# Designing a nanobody against a GCN5-like N-acetyltransferase

The target is a GCN5-like N-acetyltransferase from Lactobacillales.

Target sequence: MQLKVNATNWQRSAAFAVRMQVFVRERGLALQDEFDDQDNDGTIYAVIYHNDEPVATGRFKQLDATTMRPGRIATLASQRGNGLGAKIIIALEQVGRQHGCTQSVIHSELTAQGFYAKLGYQPSGEPFSEDGVPCILLTKQLTPVID

Starting nanobody, numbered sequentially along the chain: QVQLQESGGGLVQAGGSLRLSCAASGNISSIDGFGWYRQAPGKERELVASISSLDLTYYADSVKGRFTISRDNAKNTVYLQMNSLKPEDTAVYYCAAGVADDAADGDVSGRYIRYWGQGTQVTVSS

The predicted pose of the binder on its target:
């Protein structure tokens, strides 16, 4: 498997293919809710390829000079259970470090907290409900000197 | 594959208590958290309580202070202790489980729940 991180049109098309399958087809999200204004010409995507086919992706977003928010993390059903989501998040954190970020923030469903905790994310604040879904804000401090 | 089986429902007088159990079996190492949902006649299914694999909990305002979610990792079981029951708590209660490797952006989608139980009826008489 090969992980690539860039903002080319080709990379964006690959990320969208995975997100279409996972979020739209499997999870039933409306197209206009899944694909938003953060998907623009400068957006950086991480994508894992298997035999030249995209199988996992994530989107980089910078909230301010020091804070990133990885999002749109998705892995095709056939490739789940192989730690690809973790590899995607680690790659996006490295993009954040390169952009001067010292903190990563994830707006997580509560039932996914354990996954992010293994990656060093800690809860920030109390759990809350968003659209009937239990959520928790998770944060991780990024070390700016390594890599 | 994961299977969820609820038990402990039944008929109870207002002010009484029930304890629901949800036993998980199958590929349970993939489960990252549990929730309890309920659906009353003529209403949509609603979130009641949720617990992460690290025991962080959420409660709906309508049950806060009366209901307690907990888990027993040795038995792969999650519980909902329901105290001070009201007729408004009458519903089918569903156990739900989320899977970590389906990591998703928490902005809008929120569908980490991968498995549902069949439900158990709770009826609270006035």
């Amino acid at each position: 498997m090969q992980l690539k991180v860039n903002a080319t049109n080709w990379q964006r098309s690959a990320a969208f293919a995975v997100r279409m399958q996972v979020f739209v087809r499997e999870r039933g999200l409306a197209l206009q809710d899944e694909f938003d204004d953060q998907d623009n010409d400068g957006t950086i995507y991480a994508v894992i390829y298997h035999n030249d086919e995209p199988v996992a992706t994530g989107r980089f977003k910078q909230l301010d000079a020091t804070t990133m928010r990885p999002g749109r993390i998705a892995t095709l059903a056939s490739q789940r259970g192989n730690g690809l989501g973790a590899k995607i998040i680690i790659a996006l954190e490295q993009v954040g470090r390169q952009h001067g970020c010292t903190q990563s923030v994830i707006h997580s469903e509560l039932t996914a907290q354990g996954f992010y905790a293994k990656l060093g994310y800690q809860p920030s604040g109390e759990p809350f409900s968003e659209d009937g879904v239990p959520c928790i804000l998770l944060t991780k401090q990024l070390t700016p000197v390594i890599d | 594959q994961v299977q969820l089986q609820e038990s402990g429902g039944g008929l109870v007088q207002a002010g009484g208590s029930l304890r629901l159990s949800c036993a998980a079996s199958g590929n349970i190492s993939s489960i990252d958290g549990f929730g309890w949902y309920r659906q009353a006649p003529g209403k949509e299914r609603e979130l009641v309580a949720s617990i992460s694999s690290l025991d962080l909990t959420y409660y709906a305002d309508s049950v806060k202070g009366r209901f307690t979610i907990s888990r027993d990792n040795a038995k792969n079981t999650v519980y909902l202790q329901m105290n001070s029951l009201k007729p408004e708590d009458t519903a089918v209660y569903y156990c739900a489980a989320g899977v970590a490797d389906d990591a998703a952006d928490g902005d809008v989608s929120g569908r980490y729940i991968r498995y549902w139980g069949q439900g158990t009826q709770v009826t609270v008489s006035s």

All structures and binding outcomes here come from computational prediction, not from measurement.

## CDR2 and the target helix

Problem: What does S to L at position 52, in the binder's CDR2, do to the starting design?

Solution: Predicted binding is greatly reduced. S52 rests against target L110 and Q113 and hydrogen-bonds to Q113, whereas the leucine variant cannot be placed reliably on the target. Leucine cannot make that side-chain bond and may be too bulky here.

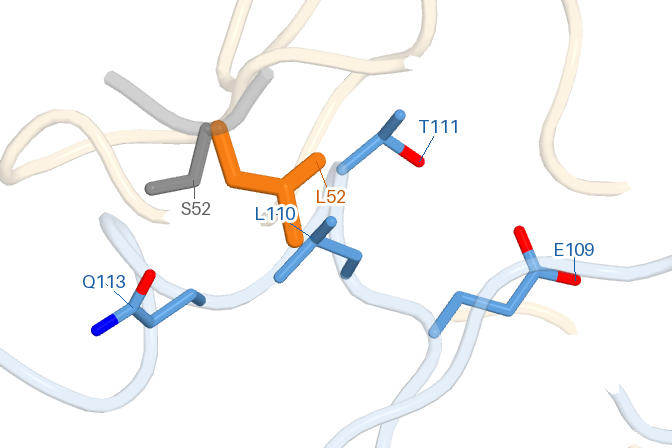
S to L at position 52, overlaid on the earlier pose, with the old side chain gray, the new one orange and target E109, L110, T111 and Q113 blue. Here and below, any dashes link polar atoms that lie close in one sampled model; the text goes by what most predictions agree on, which may be fewer bonds.

Problem: How does S to T at position 53, next door, fare?

Solution: Predicted affinity is lower. Both residues only graze target G114, so local contacts do not explain it. Farther away, binder D102 trades its salt bridge with target R80 for other contacts, and binder G106 loses a backbone hydrogen bond to target H107.

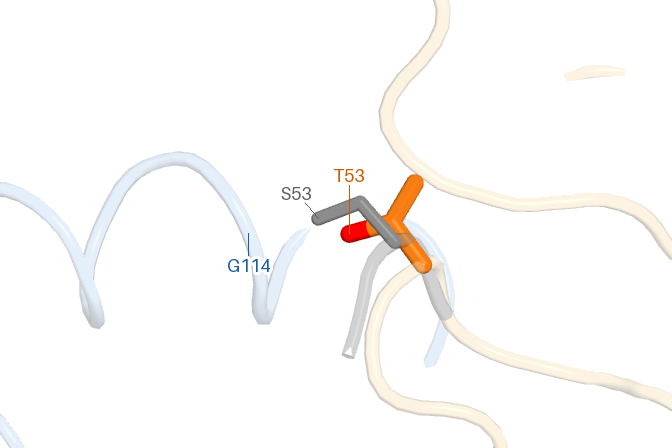
S to T at position 53, beside target G114.

## The CDR3 and CDR1 loops

Problem: What follows from D to T at position 101, in CDR3?

Solution: Predicted binding is essentially unchanged. Threonine still lies against target R80 but gives up aspartate's packing and hydrogen bond with target G81, which suggests those contacts matter little in this design. The edit is not kept.

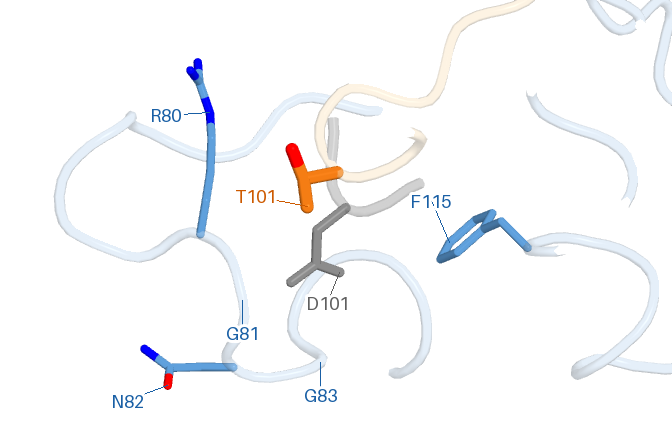
D to T at position 101, near target R80, G81, G83 and F115.

Problem: What is the effect of G to H at position 33, in CDR1?

Solution: The edit is predicted to be very harmful. G33 only brushes target T111, and with histidine no dependable bound arrangement emerges. The site may lack room for a side chain, or the loop may need glycine's flexibility.

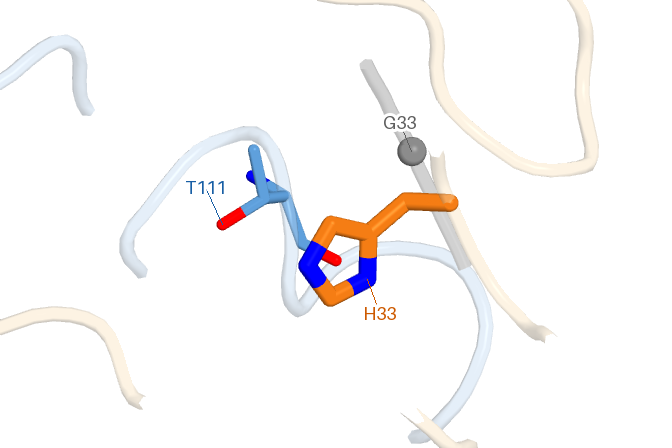
G to H at position 33, beside target T111.

Problem: How does V to I at position 108, in CDR3, compare with the starting design?

Solution: Predicted binding is improved. Valine makes no consistent contact, while isoleucine reaches target H107, E130, V133 and C135. The extra carbon probably fills space there, outweighing losses such as the salt bridge from binder D107 to target R69. This variant becomes the best design so far.

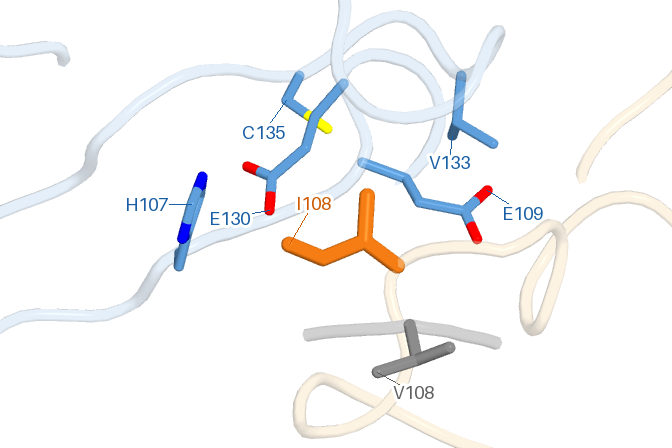
V to I at position 108, among target H107, E130, V133 and C135.

Problem: With I108 in place, what does G to S at position 106 do?

Solution: It is predicted to be harmless, with no clear gain. In the I108 design, glycine lightly touches target R72. Serine hydrogen-bonds to the backbone of target P70 and G71 and meets target I106, perhaps just repaying the cost of burying a hydroxyl. Glycine stays.

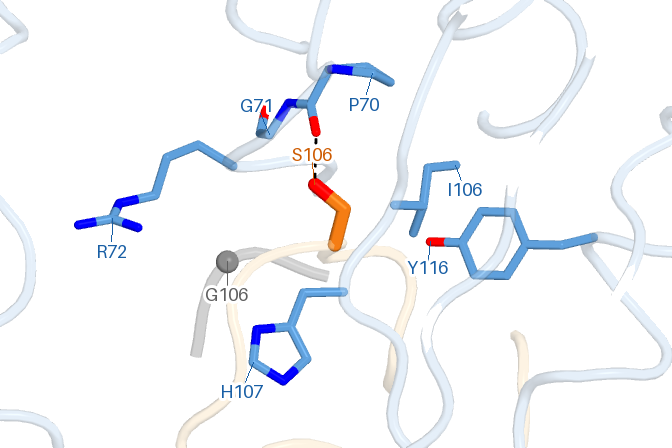
G to S at position 106, with the old binder overlaid on the new pose, near target P70, G71, R72 and I106.

Problem: What happens with G to T at position 33?

Solution: Predicted affinity is much lower. Threonine turns a glancing contact with target T111 into packing and hydrogen bonds, but binder S52, Y58 and A100 lose their packing against target Q113, P134 and A112, respectively. As with histidine, a side chain here may disturb the wider fit.

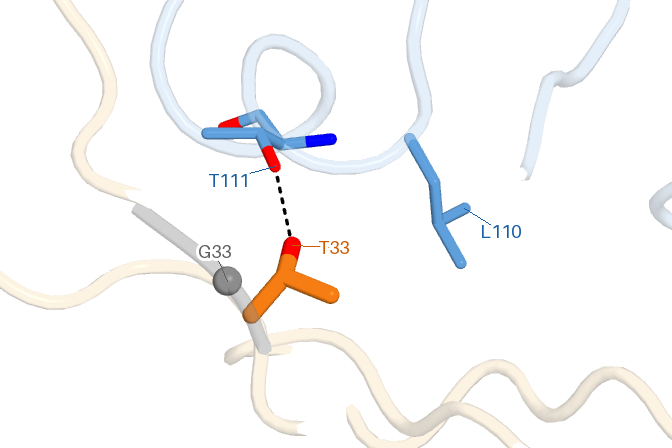
G to T at position 33, near target L110 and T111.

Problem: What comes of combining D to N at position 32, G to N at position 33 and R to L at position 114?

Solution: Predicted binding is sharply reduced. Beforehand, binder D32 and G33 skim target T111, and binder R114 forms a salt bridge with target E26 while lying near the like-charged target R27 and R80. The variant has no trustworthy pose. Losing G33 fits the earlier pattern, but no single edit can be blamed.

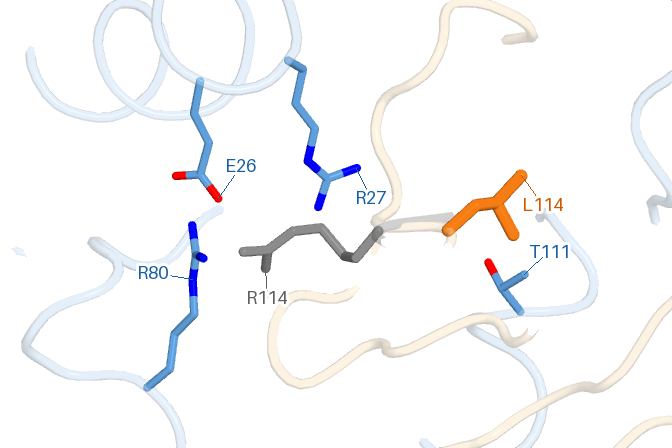
R to L at position 114, near target E26, R27, R80 and T111.

## The CDR2 contact surface

Problem: The best design so far still carries only the I108 edit. How does it respond to S to L at position 53?

Solution: Predicted binding is reduced. Leucine packs against target G114, which serine hardly reaches, and its backbone hydrogen-bonds to target Q113. However, binder L56 leaves target L110 and P127 for P123, possibly a poor exchange.

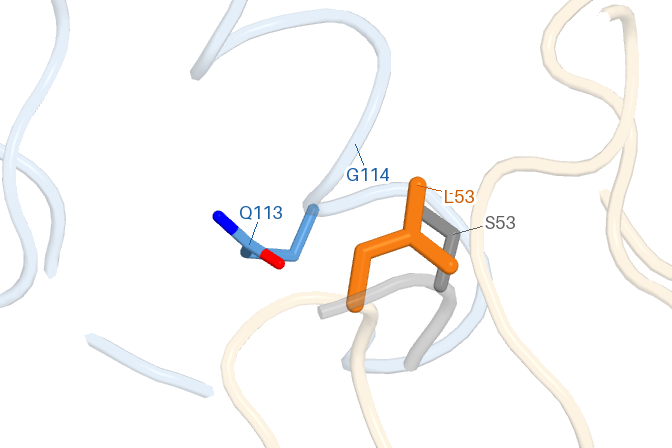
S to L at position 53, beside target Q113 and G114.

Problem: And what of S to Y at position 53?

Solution: This edit is predicted to be harmful too. Tyrosine spreads over target Q113, G114, A117 and K118, while binder L56 loses target Q113 and P127, and binder S50 loses target P134. All three replacements are larger than serine, and each may shift contacts elsewhere unfavorably.

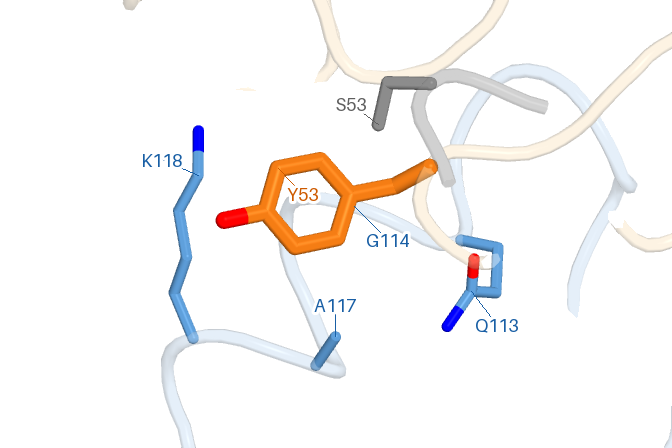
S to Y at position 53, with target Q113, G114, A117 and K118.

Problem: What does Y to E at position 58 do?

Solution: Predicted affinity is far lower. Tyrosine lies against target P127, F128, S129 and P134. Glutamate retains most of these neighbors and hydrogen-bonds to S129, while binder L56 loses target L110. A charged group is probably a poor substitute for an aromatic ring on this largely nonpolar patch.

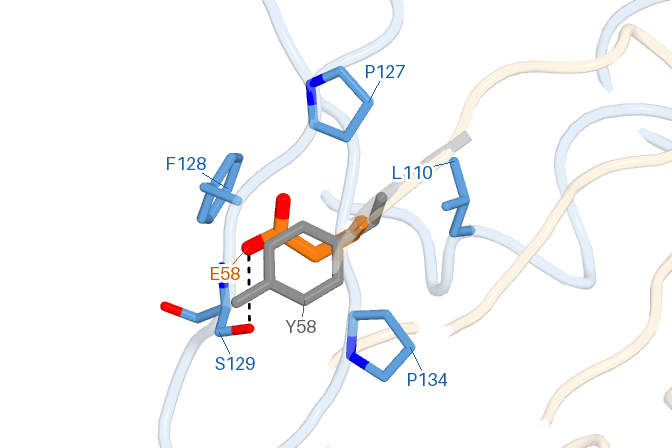
Y to E at position 58, near target P127, F128, S129 and P134.

## Along CDR3

Problem: How does R to T at position 111 affect the complex?

Solution: Predicted binding is reduced. Arginine packs against target F23 and forms a salt bridge with target E34, and its backbone bonds to target R27 and E109. Threonine contacts only target V133, and binder G110 and Y112 also lose contacts with E109. The long, positive side chain seems to anchor this stretch.

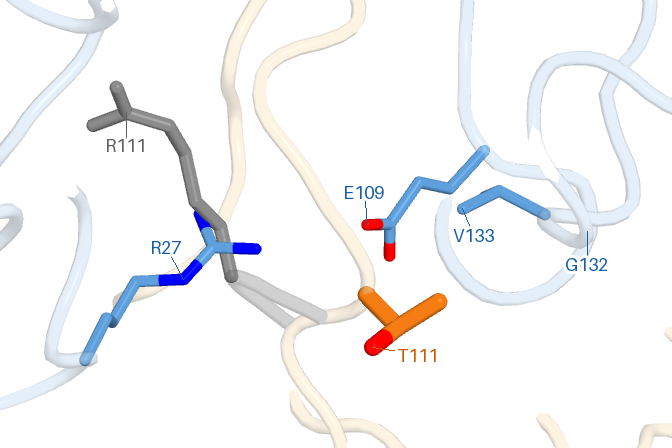
R to T at position 111, with the old binder overlaid on the new pose, near target R27, E109, G132 and V133.

Problem: What results from G to I at position 98, A to M at position 104 and R to Y at position 114 together?

Solution: Predicted affinity is higher, making this the best design so far. I98 packs against target T111, which glycine scarcely meets. M104 keeps alanine's contacts with target I73 and Y116 and adds G85, I89 and F115, a mostly nonpolar setting suited to methionine. Y114 hydrogen-bonds to target E109, giving up the salt bridge with target E26 but removing a positive charge near target R27 and R80.

Elsewhere, binder D101 gains hydrogen bonds to the backbone of target G83 and L84, while binder S52 loses its bond to target Q113. The three edits' contributions cannot be separated.

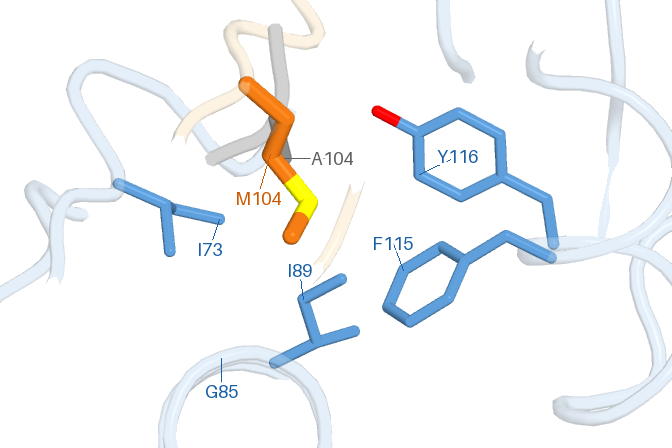
A to M at position 104, among target I73, G85, I89, F115 and Y116.

Problem: With those three edits carried forward, what does I to L at position 98 do?

Solution: It is predicted to be helpful and is kept. Leucine retains the contact with target T111 and adds A112. Binder S52 regains its hydrogen bond to target Q113, and binder L56 settles against target L110 and Q113. Since the two side chains are isomers, the benefit probably comes from shape.

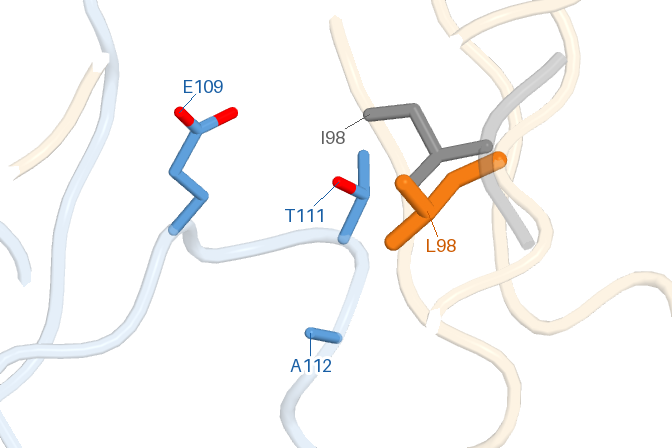
I to L at position 98, near target E109, T111 and A112.

Problem: How does the L98 design take G to N at position 106?

Solution: Predicted affinity is lower. In this design, glycine's backbone bonds to target R69, P70 and H107. Asparagine adds packing and a hydrogen bond to target Y116 but loses the H107 bond, and binder S52 and L56 lose contacts with target Q113. Serine's earlier neutrality suggests that this site has room for only a small residue.

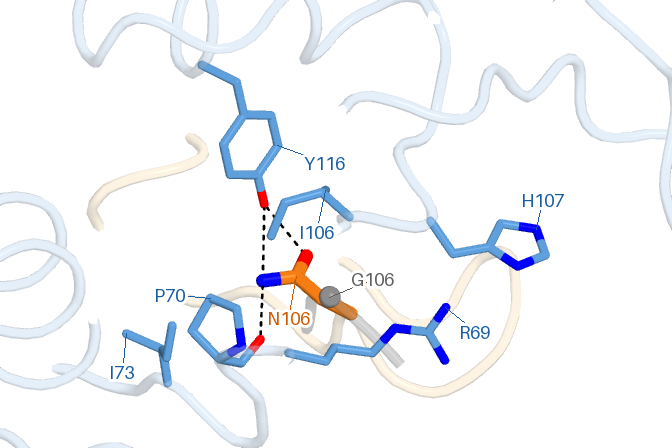
G to N at position 106, near target R69, P70, H107 and Y116.

## The edge of CDR2

Problem: What is the effect of T to A at position 57?

Solution: Predicted binding is about unchanged, and threonine stays. Both residues sit at the fringe of target L110, with alanine also grazing target P127, so this side chain probably contributes little. Binder D107 gains a salt bridge with target R59 but also approaches the like-charged target D36.

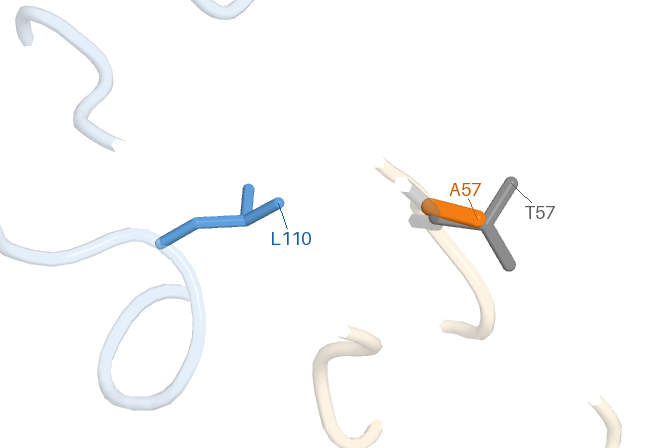
T to A at position 57, beside target L110.

## The whole interface

The best design overall carries L98, M104, I108 and Y114. Its predicted binding is greatly improved over the start, and its interface is modelled with confidence.

Final sequence: QVQLQESGGGLVQAGGSLRLSCAASGNISSIDGFGWYRQAPGKERELVASISSLDLTYYADSVKGRFTISRDNAKNTVYLQMNSLKPEDTAVYYCAALVADDAMDGDISGRYIYYWGQGTQVTVSS

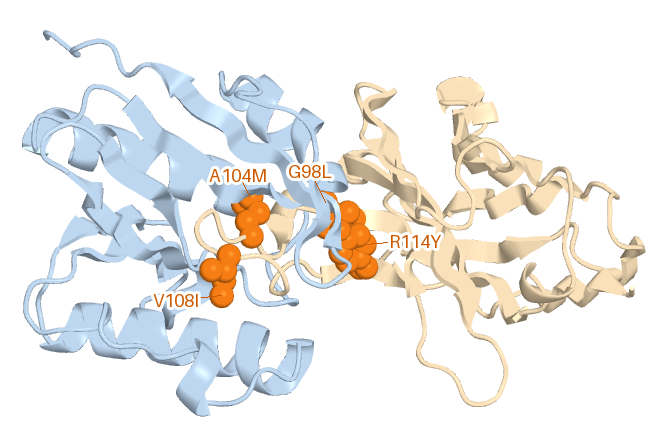
The final complex, with the target pale blue, the binder pale orange and side chains that differ from the start as orange spheres.

The predictions favor a CDR3 with well-fitted nonpolar side chains: leucine at 98 against target T111 and A112, and isoleucine at 108, although its initial contacts are not evident in the final model. Methionine at 104, near target I73 and F115, and tyrosine at 114 are supported only as part of a combined edit. Around them, the final model places binder D101 against the backbone of target G83 to A86, and binder D105 and D107 in salt bridges. Arginine is favored at 111, opposite target E34.

In CDR2, the predictions favor small, polar serines at 52 and 53 and an aromatic ring at 58, with L56 left seated on the target. They argue against replacing G33, adding bulk beyond serine at 106, or putting a negative charge at 58. Extra contacts at one position often bring no predicted gain when established ones are lost elsewhere.